Side-chain substitutions in a minibinder against a rhodanese domain-containing protein

The target was a rhodanese domain-containing protein from Campylobacterota.

Target sequence: MKKIIFIMMIGVSLMAQFKTISTSDVEQIVKDGKIAIIDIRRADEFKQYGTIKGSHKLTFFDSKGAYDIQKWMAKFTKIVKTKDTPFVLVCAHANRTKAVGRFLNENGYTNVQELDGGINYGWIDKGKKTVK

Starting binder sequence: VILFYKLVLFPFKIIWKKITAYYNKKIAKAGGAAKKQLKVQKRMAIGNLFDKEDDFAWKMEKKFPKALAKEKKEYRRELARRWKQ

Modelled complex:
Amino acid sequence: MKKIIFIMMIGVSLMAQFKTISTSDVEQIVKDGKIAIIDIRRADEFKQYGTIKGSHKLTFFDSKGAYDIQKWMAKFTKIVKTKDTPFVLVCAHANRTKAVGRFLNENGYTNVQELDGGINYGWIDKGKKTVK
Amino acid sequence: VILFYKLVLFPFKIIWKKITAYYNKKIAKAGGAAKKQLKVQKRMAIGNLFDKEDDFAWKMEKKFPKALAKEKKEYRRELARRWKQ
């Protein structure tokens, strides 16, 4: 009984390290200013729709869907200094961040979070302000 | 209206099936680091595709919010299922 519970708790903990968080959670993060918000959209998206206040703009996919993981990680690690440092990924609809967030989690980042629905569904559609 | 996500977005489903089949065949034959890289590449390709699909859908939902509201919930469940493939 004790060994089975221990094994199950370890398995659950490992699976829960990439989290989808709510609009209200991100609002609190903006207010506190202690956890980095990393917006991985393209520059044209930043220009058109703005960003969540305090976001780091760190484009992952270009307009053709190409990416360079090594170049991106070199910039990312200047923002997220340790693999245990919590951070929040944001993109338009939480598809790009799901791909990148799972990659980061598989590469040792233990506190990976993304905004539910991305900025379009999870922020703009909910009437929240962006900055340009 | 009720067929928007199934009919108008159908070409995205075709592309998703082609991408998934392509990578799953390569992953099945690969081992070690090559297999791991292919799994990452697949997830990145699917994330980019679903973003393009959702961008189109989101813009149409802004234009026809009531007409598309009923279908949207089932579409979101379908996308979640596709991520698991």
């Amino acid at each position: 009984m004790k060994k089975i519970i221990f094994i199950m708790m370890i398995g659950v903990s490992l699976m829960a390290q990439f989290k989808t968080i709510s609009t209200s959670d991100v609002e609190q993060i903006v207010k506190d200013g202690k956890i980095a918000i990393i917006d991985i959209r393209r520059a044209d998206e930043f220009k058109q729709y703005g960003t969540i206040k305090g976001s780091h703009k760190l484009t992952f996919f270009d307009s053709k869907g190409a990416y360079d993981i090594q170049k991106w990680m070199a910039k990312f690690t200047k923002i997220v200094k340790t693999k245990d440092t919590p951070f929040v990924l944001v993109c338009a609809h939480a598809n790009r961040t799901k791909a990148v967030g799972r990659f980061l989690n598989e590469n040792g980042y233990t506190n990976v979070q993304e905004l539910d629905g991305g900025i379009n569904y999870g922020w703009i559609d909910k009437g929240k302000k962006t900055v340009k | 209206v009720i067929l928007f996500y199934k009919l108008v977005l159908f070409p995205f489903k075709i592309i998703w099936k082609k991408i998934t089949a392509y990578y799953n065949k390569k992953i099945a034959k690969a081992g070690g680091a090559a297999k791991k890289q292919l799994k990452v590449q697949k997830r990145m390709a699917i994330g980019n595709l679903f973003d393009k699909e959702d961008d189109f859908a989101w813009k149409m939902e802004k234009k026809f919010p009531k007409a598309l509201a009923k279908e949207k919930k089932e579409y979101r469940r379908e996308l979640a299922r596709r991520w698991k493939q």

All structures and outcomes came from computational prediction and scoring of the interface, and none was confirmed by experiment.

1. The double mutant V40Y/F50K was inferior by the score to the starting design, which remained the baseline. In binder helix 2, Y40 reached target I69 as well as F103, and K50 added a hydrogen bond to target N95. Farther away, target H93 lost contact with binder W58, and target Y121 exchanged binder E61 and K72 for R76. These shifts may have outweighed the local gains.

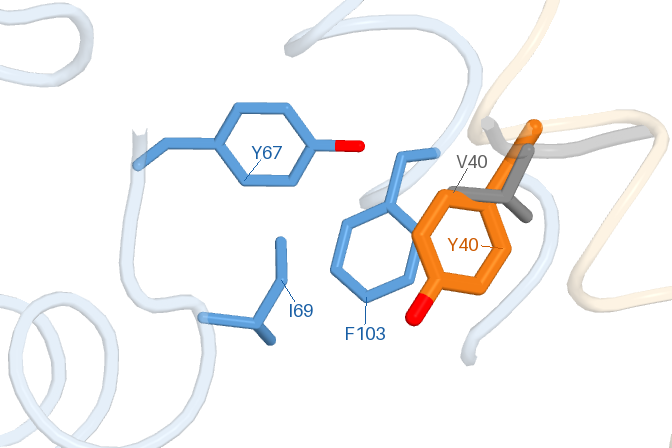
V40Y beside target Y67, I69 and F103, with the old side chain gray, the new one orange and target residues blue. These views use one predicted model apiece and draw its polar contacts as dashes; the discussion ignores those that don't recur across predictions.

2. D55K, in helix 2, was predicted to be tolerated, leaving the baseline in place. Lysine preserved the contact with target H93 and formed a salt bridge to E45, but approached the target's positive R42 and R96. Attraction and repulsion plausibly cancelled.

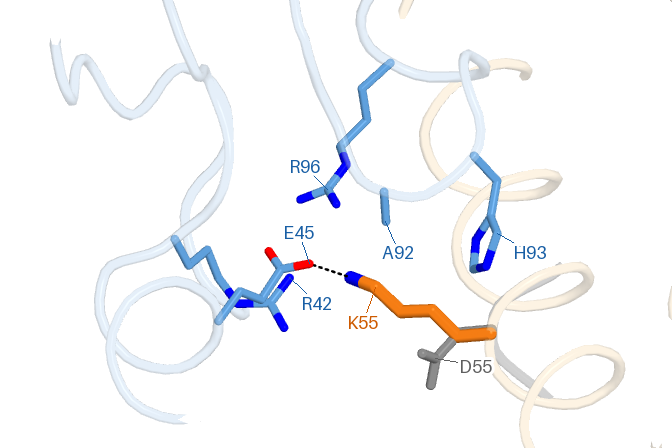
D55K among target R42, E45, H93 and R96.

3. Together, F50H and W58F were predicted to be damaging. H50 retained the contacts with target N95. Binder W58 had lain against target Y49, H93, N120, Y121 and D125, whereas the smaller phenylalanine missed Y49 and H93 and had no ring NH to hydrogen-bond with D125. Binder N48 also lost target F61, and binder W83 its bond to N95. The smaller ring was a likely cause, though never tested alone.

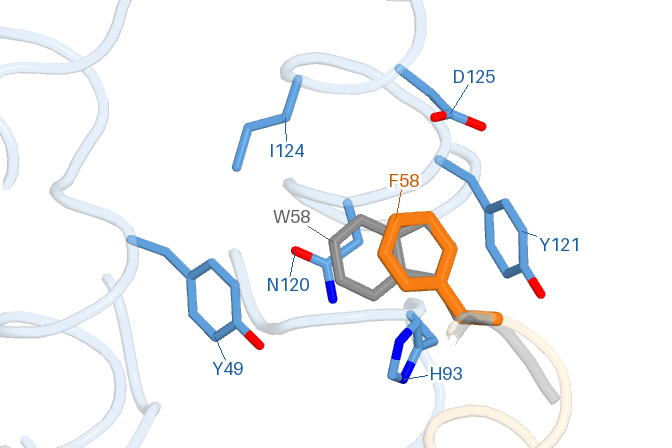
W58F with target Y49, H93, N120, Y121 and D125.

4. The N48F/R77E mutant was superior by the score and became the baseline. In helix 2, N48 had touched only target F61, while phenylalanine extended along the same loop to S63, K64 and G65. Position 77, in helix 3, made no lasting target contact before or after. Binder D54 gained a hydrogen bond to target Y121, and binder W83 a backbone hydrogen bond with target R102. Fuller coverage of the loop offered an explanation, although the substitutions were not separated here.

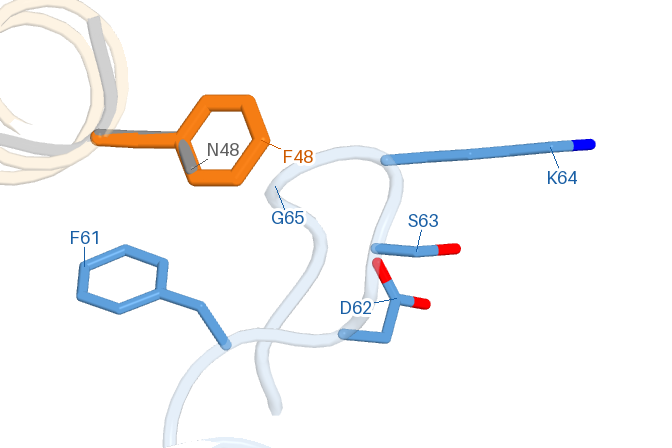
N48F along the target loop from F61 to G65.

5. D55S scored about level with the baseline and was not retained. Serine only grazed target H93, against which aspartate had rested. Target Y121 lost its hydrogen bond with binder D54 but gained contact with binder E61. As with lysine, the result suggested that position 55 did not need a negative charge.

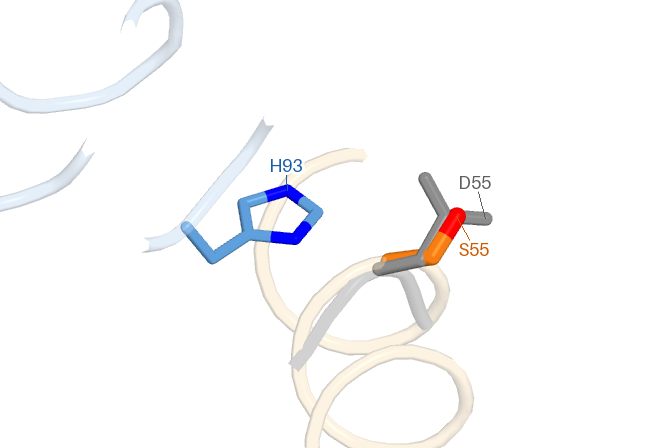
D55S next to target H93.

6. R43E combined with L79Y was predicted to be tolerated, and the baseline stood. In helix 2, R43 had contacted target A99 and R102 and paired with E106; glutamate formed a salt bridge to R102 instead. In helix 3, Y79 settled against target N95, which leucine had scarcely reached, and hydrogen-bonded to the backbone of H93 and A94. These gains may have been offset by the lost arginine contacts and the loss of binder D54's bond to target Y121.

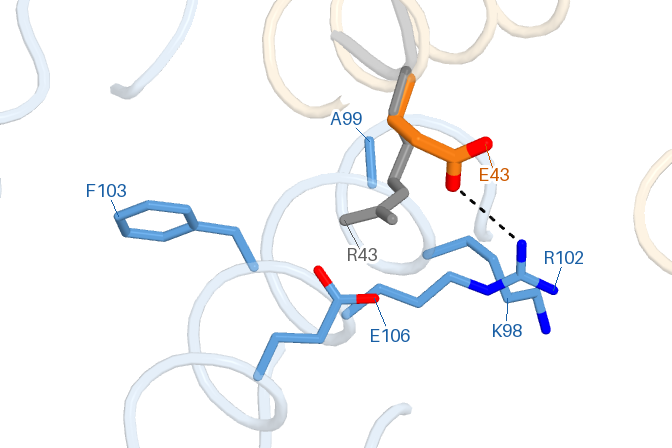
R43E facing target A99, R102 and E106.

7. F48D was predicted to be damaging. Aspartate still touched target F61 but gave up S63, K64 and G65, while binder D54 and W83 lost their recently acquired hydrogen bonds and W83 left target A99. Because binder E77 was still present, this mutant isolated position 48 and supported the value of a broad ring over the loop.

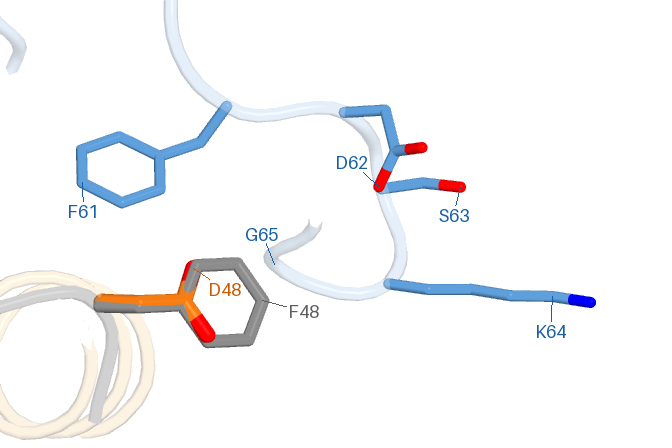
F48D beside target F61, S63, K64 and G65.

8. The helix 3 substitution K72R made little difference to the score and was not kept. Arginine rested on target Y121, as lysine had, and added a salt bridge to target D125. The contacts did not explain why this brought no benefit.

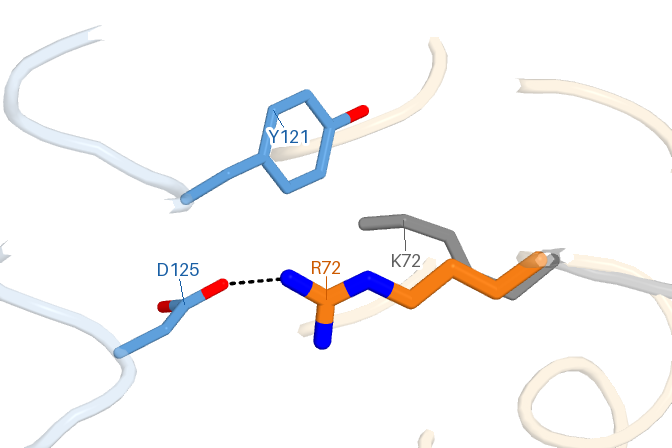
K72R with target Y121 and D125.

9. The D51L/K52R mutant was far inferior by the score, and the binder adopted a different pose. In helix 2, D51 had hydrogen-bonded to target H93 and formed a salt bridge with R96. Leucine lost both bonds, lying against target F61 and R96 with a backbone hydrogen bond to R42. Position 52 made only glancing contact in either form. Removing a polar anchor may have shifted the binder, but neither substitution was tested singly.

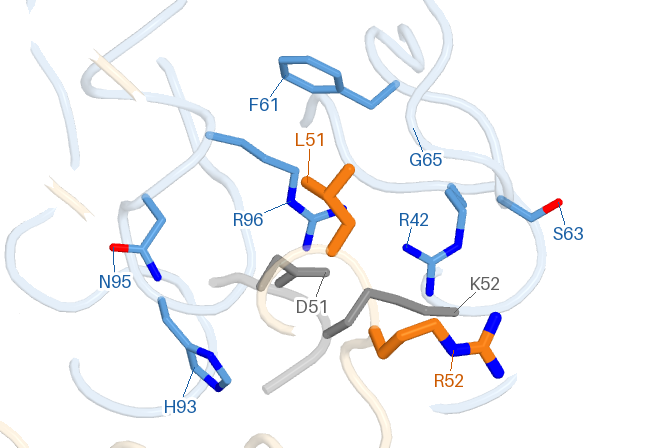
D51L and K52R near target R42, F61, S63, H93 and R96.

10. Pairing F50N with W83Y was predicted to be damaging. N50 maintained the contacts with target N95. In helix 3, W83 had spread over target N95, K98 and A99, with hydrogen bonds to N95 and R102; tyrosine was left touching K98 and bonding to the N95 backbone. Either smaller side chain could have buried less surface.

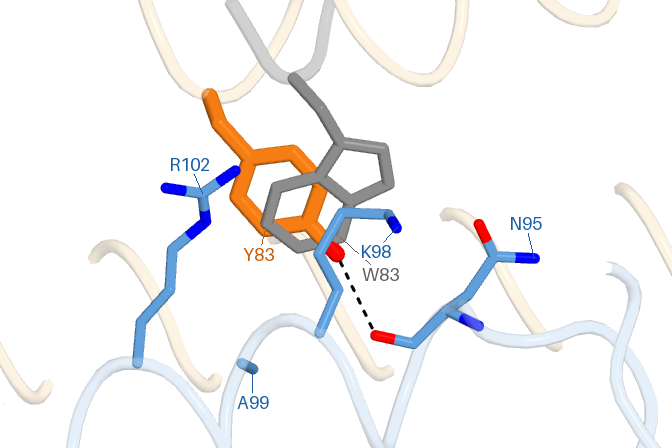
W83Y against target N95, K98, A99 and R102.

11. K72H was predicted to be advantageous and joined N48F and R77E in the baseline. Lysine had simply leaned on target Y121, whereas histidine also hydrogen-bonded to it. A compact polar ring apparently suited this tyrosine better than flexible lysine or arginine. The gain came even though binder W83 lost target A99 and binder D51 drew near the like-charged target E45.

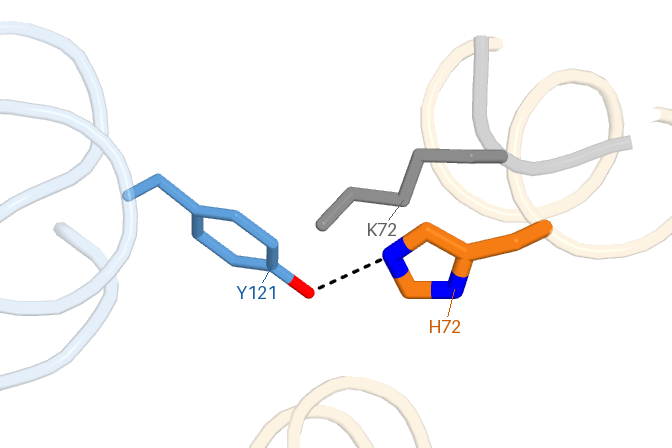
K72H beside target Y121.

12. F48L with D54Y was markedly inferior by the score. Leucine held target F61 and G65 and reached R96, but released S63 and K64. In helix 2, Y54 touched target H93, N95 and Y121 without the hydrogen bonds that aspartate had made to the latter two. Binder E61 also approached the like-charged target D125, while binder D51 moved clear of target E45. Poorer loop coverage and lost hydrogen bonds could both have contributed.

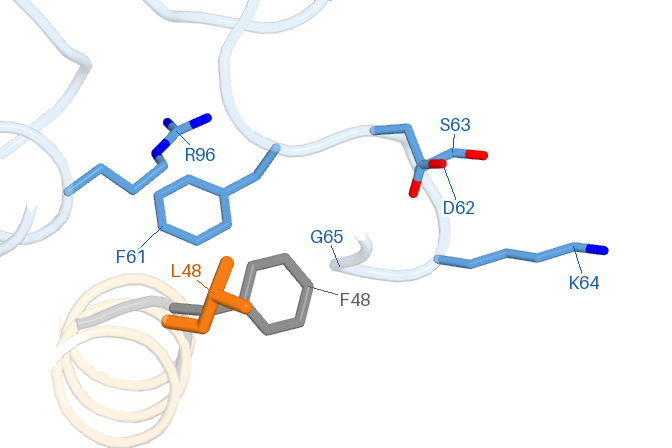
F48L with target F61, S63, K64, G65 and R96.

13. R76S, in helix 3, was predicted to be damaging. Arginine had lain against target Y121, but serine made no persistent target contact. The long side chain probably mattered for its reach, since it had formed no salt bridge with the target.

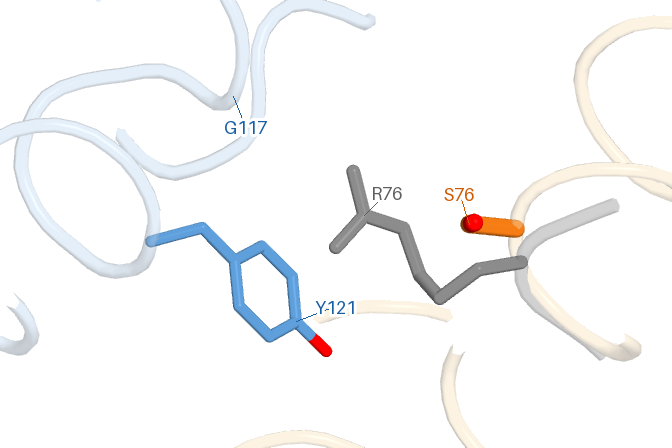
R76S near target G117 and Y121.

14. The F48Y/W83Y mutant was predicted to be tolerated but did not displace the baseline. Y48 covered target F61, K64 and G65 and hydrogen-bonded to the backbone of S63 and G65. Y83 kept target K98 and a bond to N95 but lost the bond with R102. Either both tyrosines were adequate, or a gain at one position masked a loss at the other.

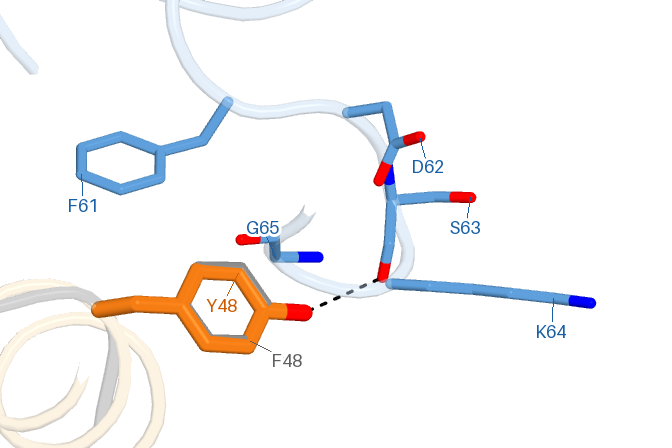
F48Y along target residues F61 to G65.

15. M44F, in helix 2, was neutral by the score and was not carried forward. Methionine had occupied a hydrophobic patch formed by target F60, F61, Y67, A99, V100 and F103. Phenylalanine touched all of these and added I69, suggesting that the patch had room for a ring but was already well filled.

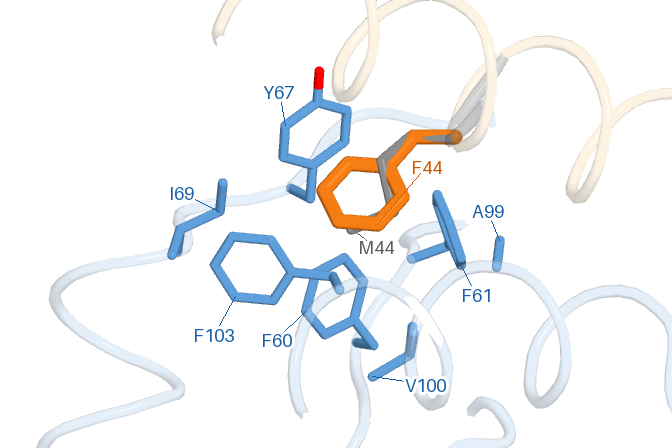
M44F amid target F60, F61, Y67, I69, A99, V100 and F103.

16. F48G and D51Q together were predicted to be severely damaging. Glycine, lacking a side chain, lost the contacts with the target's F61–G65 loop. Q51 still touched target R96, but without aspartate's salt bridge or its hydrogen bond to target H93. Relief of the repulsion from target E45 evidently did not compensate.

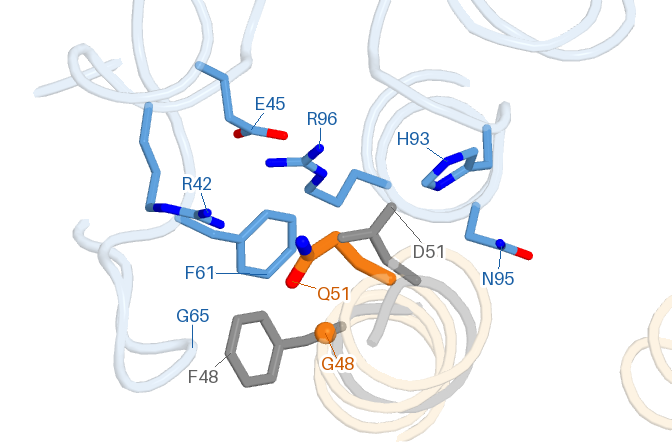
F48G and D51Q with target E45, F61, G65, H93 and R96.

17. R43E with D51Q scored about the same as the baseline, which was kept. E43 again paired with target R102 in place of E106, and binder W83 gained packing against R102. Q51 again shed both its polar bonds and the repulsion from target E45. This pointed toward F48G as the larger liability in the preceding mutant, although E43 might have compensated for Q51 here.

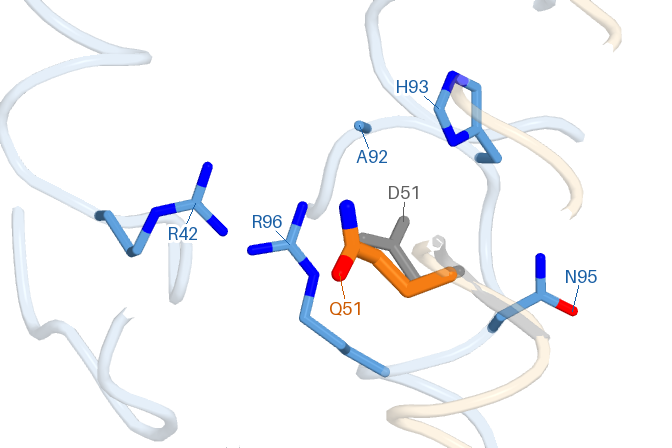
D51Q near target R42, H93, N95 and R96.

18. F50L was predicted to be tolerated and was not adopted. Leucine rested against target N95, as phenylalanine had, and restored a backbone hydrogen bond to it that the baseline lacked. An aromatic ring thus seemed unnecessary at position 50.

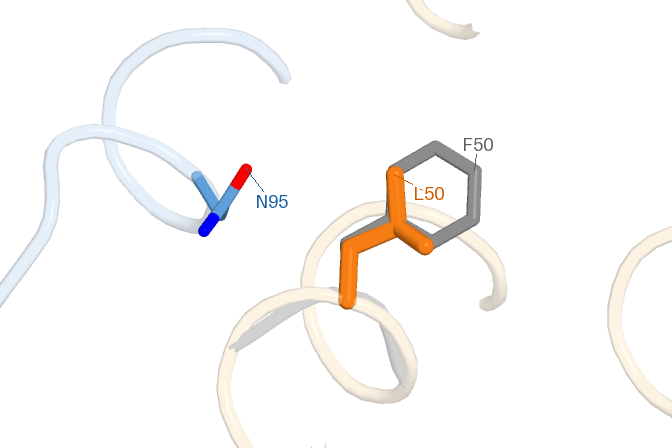
F50L next to target N95.

19. The V40L/R43I mutant was neither superior nor inferior by the score, so the baseline stood. L40 added target I69 to its contact with F103, while I43 retained target A99 but lost R102 and the salt bridge to E106. Binder F50 regained its backbone bond to target N95, and binder W83 settled against R102. These additions may have balanced the lost ion pair.

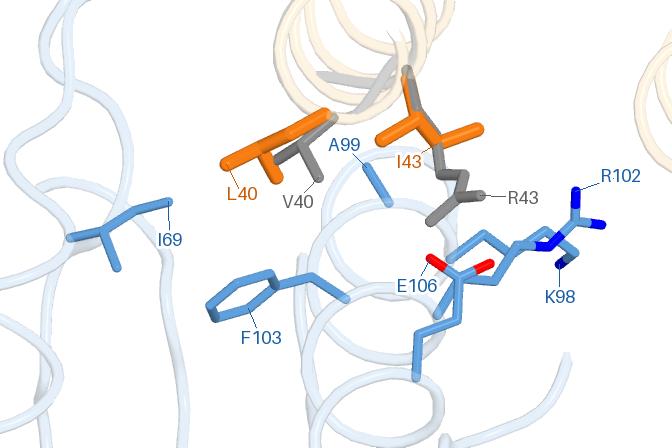
V40L and R43I with target I69, A99, R102, F103 and E106.

The best design was mutant 11, which carried N48F, K72H and R77E. It was far superior to the starting design by the score, and its interface was predicted with confidence.

Final binder sequence: VILFYKLVLFPFKIIWKKITAYYNKKIAKAGGAAKKQLKVQKRMAIGFLFDKEDDFAWKMEKKFPKALAKEHKEYREELARRWKQ

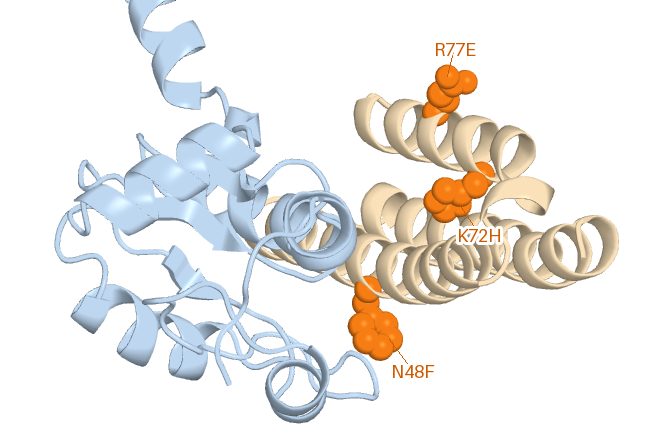
The final complex, with the target pale blue, the binder pale orange and side chains that differ from the start as orange spheres.

Overall, the predictions favored an aromatic ring at binder position 48 to cover the target's F61–G65 loop, with histidine at 72 and the long arginine at 76 to engage target Y121. The favored interface also kept a large hydrophobic residue, methionine or phenylalanine, at 44. Binder D51 and D54 supplied polar bonds to target H93, N95, R96 and Y121, binder W58 spanned target Y49 and D125, and binder W83 met target N95 and K98. Evidence for these aspartates and tryptophans came only from double mutants, and Q51 and Y83 were each tolerated in one pairing.

The predictions argued against small residues at 48 or 76 and, less directly, against leucine at 51, tyrosine at 54 and phenylalanine at 58. Position 50 accepted leucine, while polar replacements appeared only in inferior double mutants. Positions 43 and 55 accepted even charge reversal, but new salt bridges there or at 72 brought no predicted advantage.